Client: Let's start with the sequences. What are the two chains?

Consultant: The target is TsaE from a Chlamydiota bacterium, a protein that helps make a modified base in tRNA; the stretch shown may be only one domain.

Target sequence: MITSSPSETQREGMRLARTLLPGSLVALFGDLGAGKTTLVKGIITELTSLSMDEIPSPTFTYLHTYEATPPIFHFDLYRLQNASDFTQMGFLDYFSEGGICLIEWPERIASILPKNTLTVTLSHLENGRRKIDVCES

The binder is a nanobody, numbered straight along its chain rather than by an antibody scheme.

Starting binder sequence: QVQLQESGGGLVQAGGSLRLSCVASGRAVSALETVWFRQAPGKERKFVAAIAGEKIKYAESVKGRFTISRDNAKNTVHLQMNSLKPEDTAVYYCHSFDEARREGYWGKGTQVTVSS

Modelled complex:
Amino acid sequence: MITSSPSETQREGMRLARTLLPGSLVALFGDLGAGKTTLVKGIITELTSLSMDEIPSPTFTYLHTYEATPPIFHFDLYRLQNASDFTQMGFLDYFSEGGICLIEWPERIASILPKNTLTVTLSHLENGRRKIDVCES
Amino acid sequence: QVQLQESGGGLVQAGGSLRLSCVASGRAVSALETVWFRQAPGKERKFVAAIAGEKIKYAESVKGRFTISRDNAKNTVHLQMNSLKPEDTAVYYCHSFDEARREGYWGKGTQVTVSS
Repeated sequence: MITSSPSETQREGMRLARTLLPGSLVALFGDLGAGKTTLVKGIITELTSLSMDEIPSPTFTYLHTYEATPPIFHFDLYRLQNASDFTQMGFLDYFSEGGICLIEWPERIASILPKNTLTVTLSHLENGRRKIDVCES
Repeated sequence: QVQLQESGGGLVQAGGSLRLSCVASGRAVSALETVWFRQAPGKERKFVAAIAGEKIKYAESVKGRFTISRDNAKNTVHLQMNSLKPEDTAVYYCHSFDEARREGYWGKGTQVTVSS
């Protein structure tokens, strides 16, 4: 899938959200500014009816939880060092809570991601375009 | 190599105050994003307060009671905790993130116990 604007990336997130089930894990790979947060906002908007302005990135808090059915657990692991830290913080239990886990910067915890994690990779293309690749592992 | 050392924890009566310190070495504290987390037994490590450049942020549960600050001369970040409640009982951890190196560092934690 190729998108040409932030609005198109948001809509792709909304489309992806409709394929997610309770217990789904989505690992979002890509460099800074590749559109991961924009895609995640599209997912959360579709699942919760919140506006884009109500969906900030977790940043310093690492995790933001959205009350929905199923609940949504949005992780931003940019500042986290490794999987051991993730486990020590008590975050691993969220993988089995039956919610939808949206994980930005999953590289830090690659060793503990479940085998059935949906992998989404965002890449820069020319002229402000993005490539969005979705793959089950 | 960055190292963090927390201090200032202890036992205090409800309504009391404590001041936690996180002393950094190996990097100027002004170049780090520093966050206090706390963890009660069997629970997840939860955000308390952050200081990054001029930005300061607090968890809603501590807003108005806790104050985070940075002392560049002593290379230290402080958490002033006033009006303490039994619910504030936890191990308090400082975490610092070095944006230039994309590395995070944890202290070993300091215990805060608030008796009713």

Client: Where does the binder sit?

Consultant: On a patch of target loops, with Phe60, Thr61, Tyr62, Tyr78, Arg79, Leu80, Gln81 and Gly90, and helical residues, with Asp85, Thr87, Gln88, Met89, Asp93 and Arg108. The structures and the outcomes we discuss all come from computation, not from measurement, so whether any of these designs really binds is unknown. In the starting model, the binder's CDR1 and CDR2 meet target Phe60, its framework covers Met89, and its CDR3 reaches Tyr78 and Arg79. That design is the first baseline.

Client: Take Phe97Leu, in CDR3. How would you classify its effect on binding: increased, decreased or unchanged?

Consultant: Decreased, and by a large margin in the prediction. In the baseline, Phe97 lies against target Tyr78 and Arg79. With Leu97 the model can't settle on a binding arrangement, so there are no new contacts to read. A likely reason is the loss of the aromatic ring, which suits a tyrosine and an arginine better than a branched aliphatic chain does. The baseline stays.

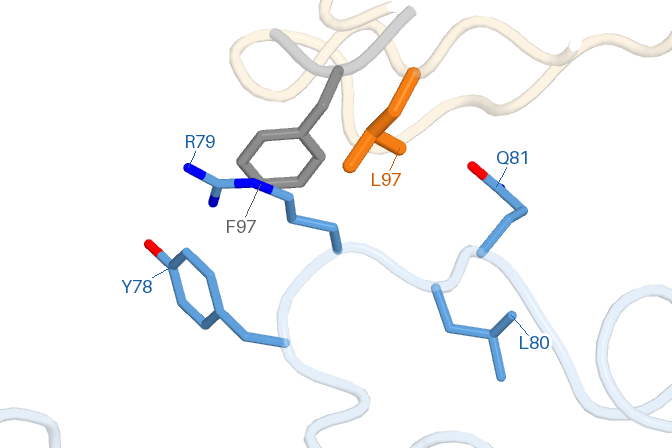
Close-up of Phe97Leu, with the old side chain in gray, the new one in orange and target residues Tyr78, Arg79, Leu80 and Gln81 in blue. Here and below, any dashes link polar atoms that lie close in one sampled model; the discussion ignores those that don't recur across predictions.

Client: Next, Glu33Gln in CDR1. In which direction does it push binding?

Consultant: Downward, and steeply, as modelled. Glu33 touches target Phe60 and forms a salt bridge with target Arg79. Gln33 is nearly the same size but neutral, and the mutant yields no trustworthy pose. The missing negative charge opposite Arg79 is the probable cause. The baseline is unchanged.

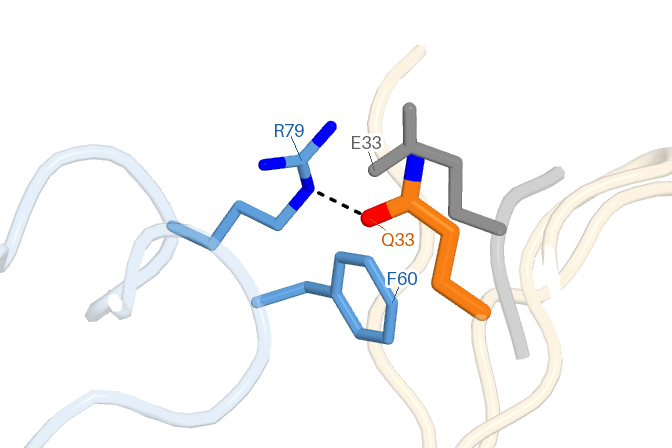
Close-up of Glu33Gln, with target residues Phe60 and Arg79.

Client: Could Ala52Met, in CDR2, cost the binder some of its grip on the target?

Consultant: Yes, the predicted grip loosens greatly. Ala52 is a small residue resting against target Phe60. Put the long Met52 there and the predicted complex loses its definition. Perhaps there simply isn't room for the extra length. We keep Ala52.

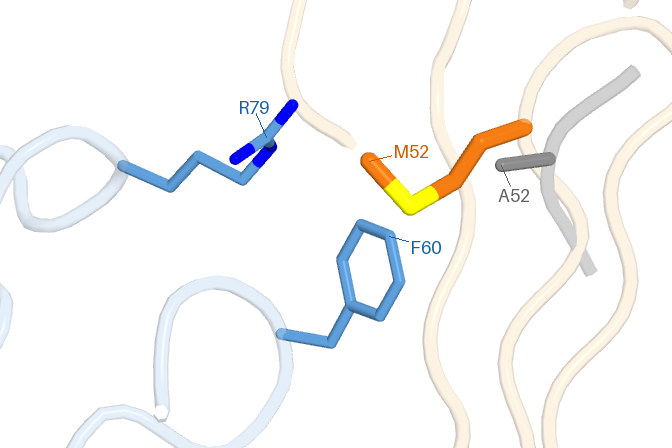
Close-up of Ala52Met, with target residues Phe60 and Arg79.

Client: Back to position 33, with Glu33Trp. Does it push the affinity up or down?

Consultant: Down, and far down, according to the model. The baseline's Glu33 has its contact with Phe60 and its salt bridge with Arg79. Trp33 could in principle stack on an aromatic residue, yet no reliable interface emerges. Like Gln33, it lacks the negative charge, and it is much bulkier too. The baseline holds.

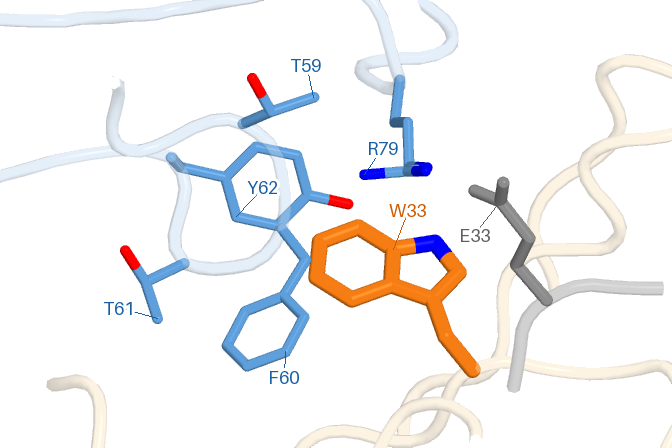
Close-up of Glu33Trp, with target residues Thr59, Phe60, Thr61, Tyr62 and Arg79.

Client: And Phe97Val in CDR3? Is binding increased, decreased or unchanged?

Consultant: Decreased, again by a wide predicted margin. Phe97 covers target Tyr78 and Arg79, while Val97 is shorter and has no ring, and the model finds no dependable way to dock it. That fits the Leu97 mutant: an aliphatic side chain seems a poor stand-in for the aromatic one here. Phe97 stays.

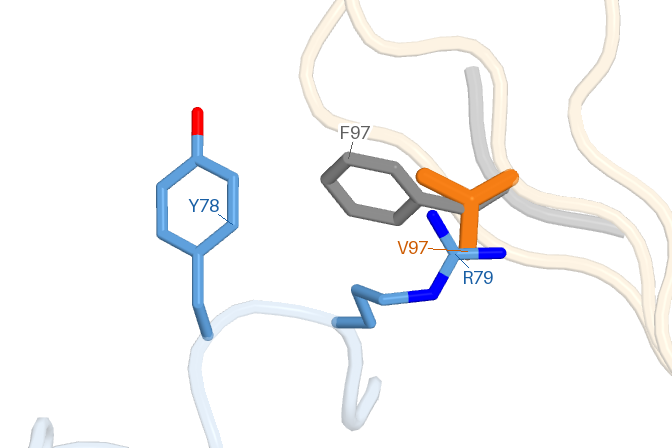
Close-up of Phe97Val, with target residues Tyr78 and Arg79.

Client: Now Lys55Glu, in CDR2. Which way does binding move?

Consultant: Upward, in the prediction, so this mutant becomes the baseline. Lys55 has no lasting contact with the target, whereas Glu55 rests on target Phe60. The whole pose shifts as well: Glu33 now lies against Arg79, and Glu44 against Asp93 despite their like charges, while Glu33 and Val35 leave Phe60 and Phe37 leaves Tyr62. The reversed charge at 55 may be what helps, but the contacts show no charged partner for it.

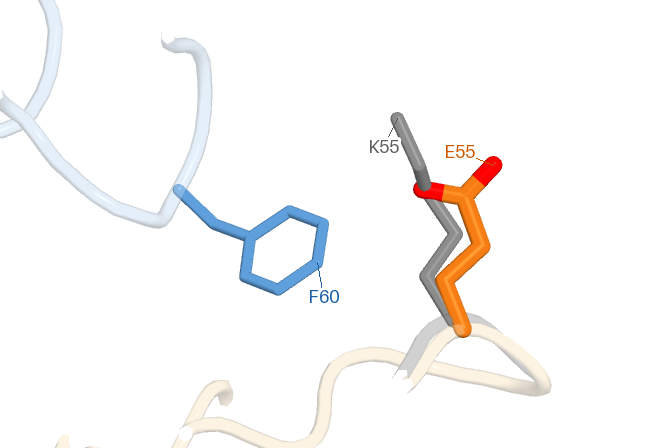
Close-up of Lys55Glu, with the old binder laid onto the new pose and target residue Phe60.

Client: With Glu55 in the baseline, could Glu55Trp cost it some grip?

Consultant: Yes, a great deal of it, by the model's estimate. Glu55 sits on target Phe60, and a tryptophan might look like a natural partner for that ring. Instead, the model gives no convincing pose for Trp55. Its bulk, its lack of charge, or both could be to blame. Glu55 remains.

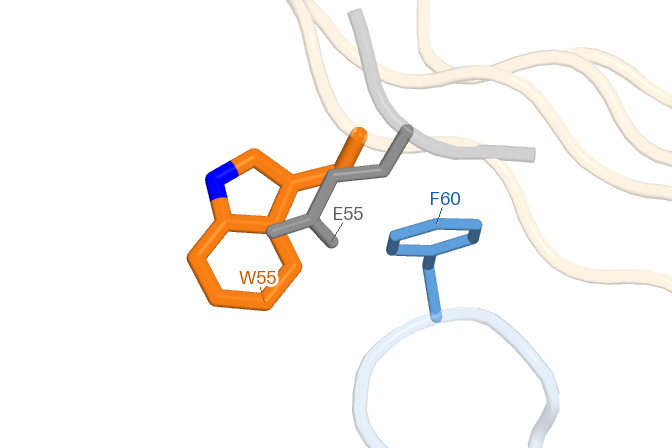
Close-up of Glu55Trp, with target residue Phe60.

Client: Here are three CDR3 changes in one mutant: Phe97Tyr/Arg102Glu/Glu103Ile. Would affinity go up or down?

Consultant: Down, by a large predicted step. Tyr97 still lies against target Arg79, as Phe97 does. Arg102 uses its side chain to hydrogen-bond the backbone of target Tyr78, and that bond is gone with Glu102, although the binder's own backbone there still bonds to Gln81. Residue 103 only grazes Gln81 before and after. The lost Tyr78 bond is a plausible factor, but the three changes can't be separated. None is kept.

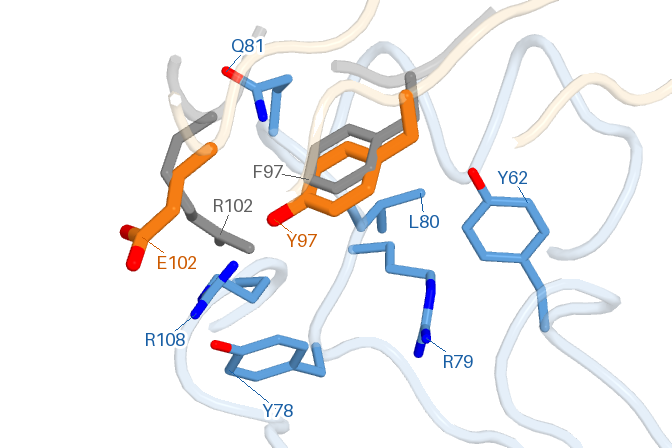
Close-up of Phe97Tyr and Arg102Glu, with target residues Tyr62, Tyr78, Arg79, Leu80, Gln81 and Arg108.

Client: Glu33Trp once more, now on the Glu55 baseline. How does it affect binding?

Consultant: Decreased, and strongly, in this background as well. Glu33 now both touches target Arg79 and keeps its salt bridge to it. Trp33 can't form that bridge, and the model again fails to place the binder with any confidence. The same inference applies: this spot appears to need the acid. The baseline doesn't move.

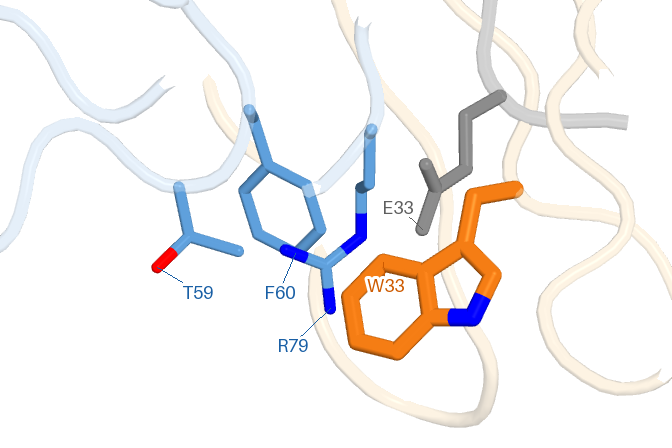
Close-up of Glu33Trp in the newer baseline, with target residues Thr59, Phe60 and Arg79.

Client: In which direction does Gly104Ser, late in CDR3, push binding?

Consultant: Upward, as computed, and Ser104 joins Glu55 in the baseline. Gly104 makes only slight contact with target Gln81. Ser104 sits firmly against Gln81 and adds a hydrogen bond to target Asp85. A small polar side chain beside an acidic residue is a sensible match, and that probably accounts for the gain.

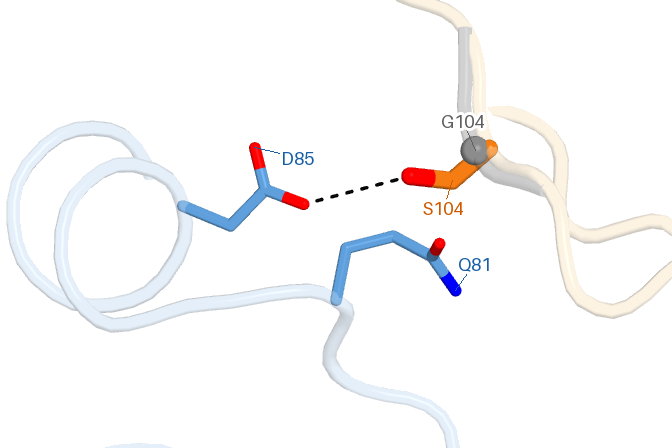
Close-up of Gly104Ser, with target residues Gln81 and Asp85.

Client: Could Arg102Ile, also in CDR3, loosen the grip?

Consultant: Yes, severely, in the prediction. Arg102 hydrogen-bonds the backbone of target Tyr78 through its side chain and Gln81 through its own backbone, even with the like-charged Arg108 nearby. Ile102 only brushes those three residues. The pose shifts too: Phe37 and His95 gain contacts with Tyr62, but Glu33 no longer lies against Arg79. An aliphatic side chain can't replace arginine's hydrogen bonding, which likely matters here. Arg102 stays.

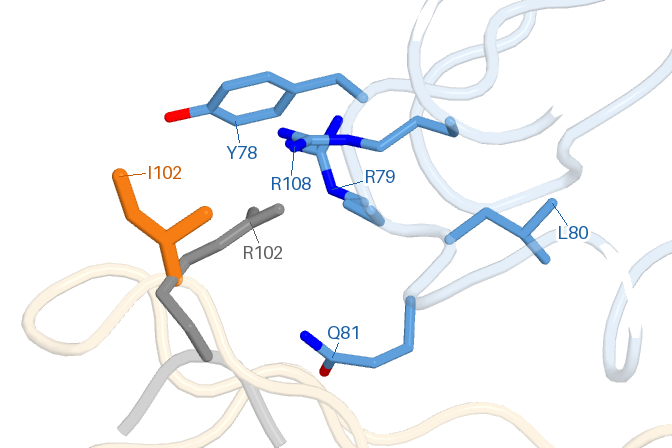
Close-up of Arg102Ile, with target residues Tyr78, Arg79, Leu80, Gln81 and Arg108.

Client: What about Glu55Arg in CDR2: affinity up or down?

Consultant: Down, the model expects, though less drastically than with Trp55. Arg55 still lies on target Phe60, just as Glu55 does, so that contact doesn't explain the loss. The pose shifts, with Val35 regaining Phe60 and Glu33 giving up its packing on Arg79. Since Lys55 also ranks below Glu55, a positive charge seems unwelcome here. The baseline keeps Glu55.

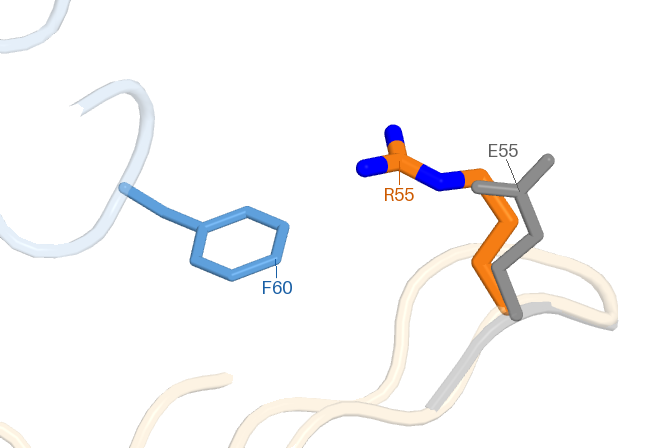
Close-up of Glu55Arg, with the old binder laid onto the new pose and target residue Phe60.

Client: And Glu103Gln in CDR3: increased, decreased or unchanged binding?

Consultant: Decreased, by prediction, though not among the steepest drops. Glu103 and Gln103 both just graze target Gln81. Elsewhere, Arg45 gains contact with Gln88 while Glu44 loses Asp93. The change removes a negative charge, but these contacts don't really explain the result. Glu103 is retained.

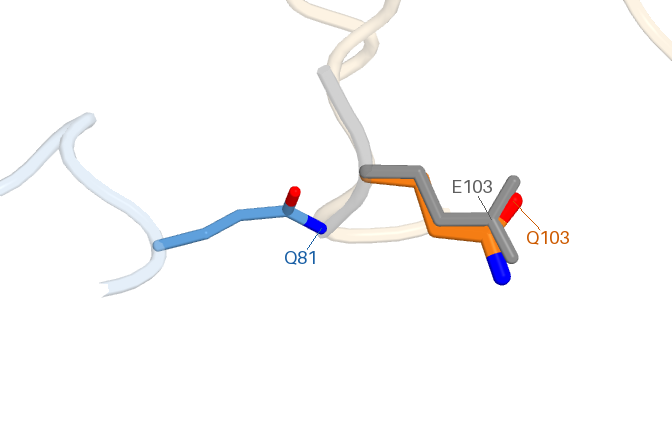
Close-up of Glu103Gln, with target residue Gln81.

Client: Val35Phe, in CDR1, puts a larger side chain near the target's aromatics. Which way does it push?

Consultant: Downward, and far, in the model's ranking. Val35 barely meets target Phe60 and Tyr62, and Phe35 packs against both. Yet Glu33 loses its packing on Arg79, and Arg45 loses Met89. The added bulk may gain local contact at its neighbours' expense. Val35 stays.

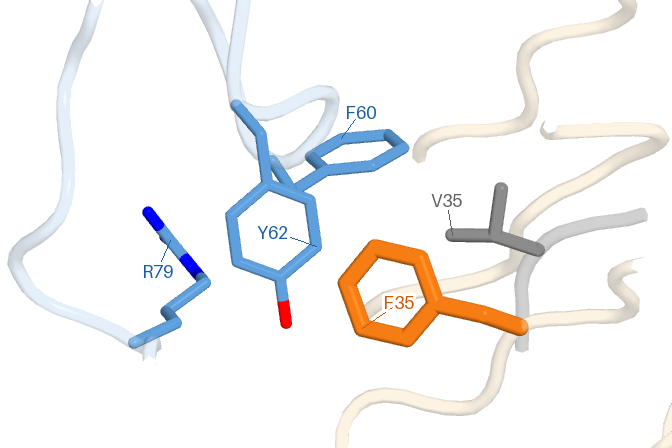
Close-up of Val35Phe, with target residues Phe60, Tyr62 and Arg79.

Client: Another triple: Val29Ile in CDR1, Ile56Thr in CDR2 and His95Phe in CDR3. Could it cost the binder some grip?

Consultant: No, the predicted grip tightens, and all three changes enter the baseline. Positions 29 and 56 have no steady target contact before or after. His95 lies against target Met89, while Phe95 covers both Met89 and Asp85. Val35 and Phe37 also gain Tyr62, though Trp106 loses a hydrogen bond to Gln88. A less polar ring on Met89 is a reasonable explanation, but nothing here isolates His95Phe from the other two.

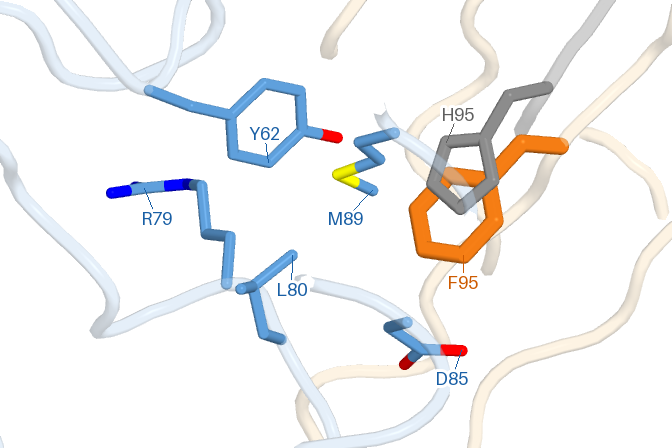
Close-up of His95Phe, with target residues Tyr62, Arg79, Leu80, Asp85 and Met89.

Client: Position 52 again, with Ala52Ser. Does affinity go up or down?

Consultant: Neither direction, it seems; the prediction is about level. Ser52 rests on target Phe60 just as Ala52 does. The two are close in size, which probably explains the tie. Ala52 remains in the baseline.

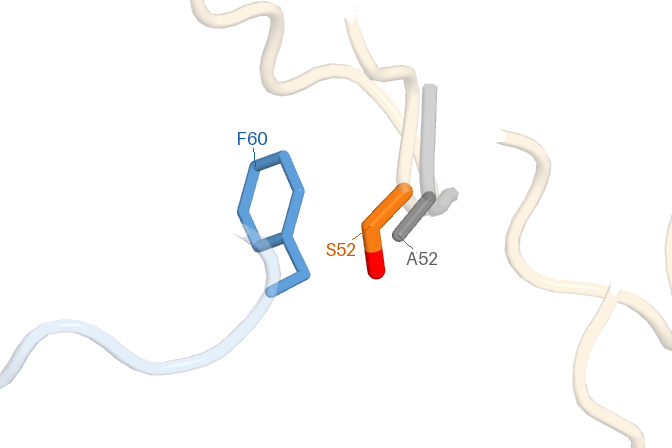
Close-up of Ala52Ser, with target residue Phe60.

Client: So which design stands as the overall best?

Consultant: The baseline carrying Val29Ile/Lys55Glu/Ile56Thr/His95Phe/Gly104Ser. It is predicted to bind far better than the starting design, and the model is confident of its interface.

Final binder sequence: QVQLQESGGGLVQAGGSLRLSCVASGRAISALETVWFRQAPGKERKFVAAIAGEETKYAESVKGRFTISRDNAKNTVHLQMNSLKPEDTAVYYCFSFDEARRESYWGKGTQVTVSS

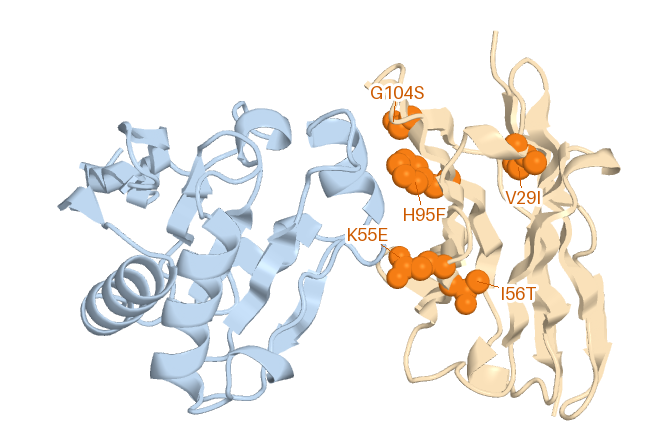
The whole final complex, with the target in pale blue, the binder in pale orange and the side chains that differ from the start as orange spheres.

Client: What does this target want from a binder?

Consultant: The predictions favor an acid at 33 to pair with target Arg79; neither Gln nor Trp substitutes. They favor Phe at 97 over Leu or Val, while Tyr is unresolved because it appears only alongside other changes. Arg102 is worth keeping for its hydrogen bonding near Tyr78: Ile fails alone, and Glu fails in company.

Around target Phe60, restraint pays. Position 52 accepts Ala or Ser but not Met, position 35 prefers Val to Phe, and position 55 favors Glu over Lys, Arg or Trp. At 104, a small polar Ser beats Gly, with Asp85 as its partner. Phe95 over Met89 looks promising, but its share of the triple's gain is unknown. Glu103 is better left alone, for reasons the contacts don't show.

Phe37, Arg45 and Trp106 on Met89, Phe47 on Thr61 and Glu99 on Tyr78 complete the modelled interface, but no mutant tests them. What to avoid, then, is neutralizing Glu33, trading Phe97 for an aliphatic residue, or forcing bulk in beside Phe60, even where a larger side chain appears to gain contact.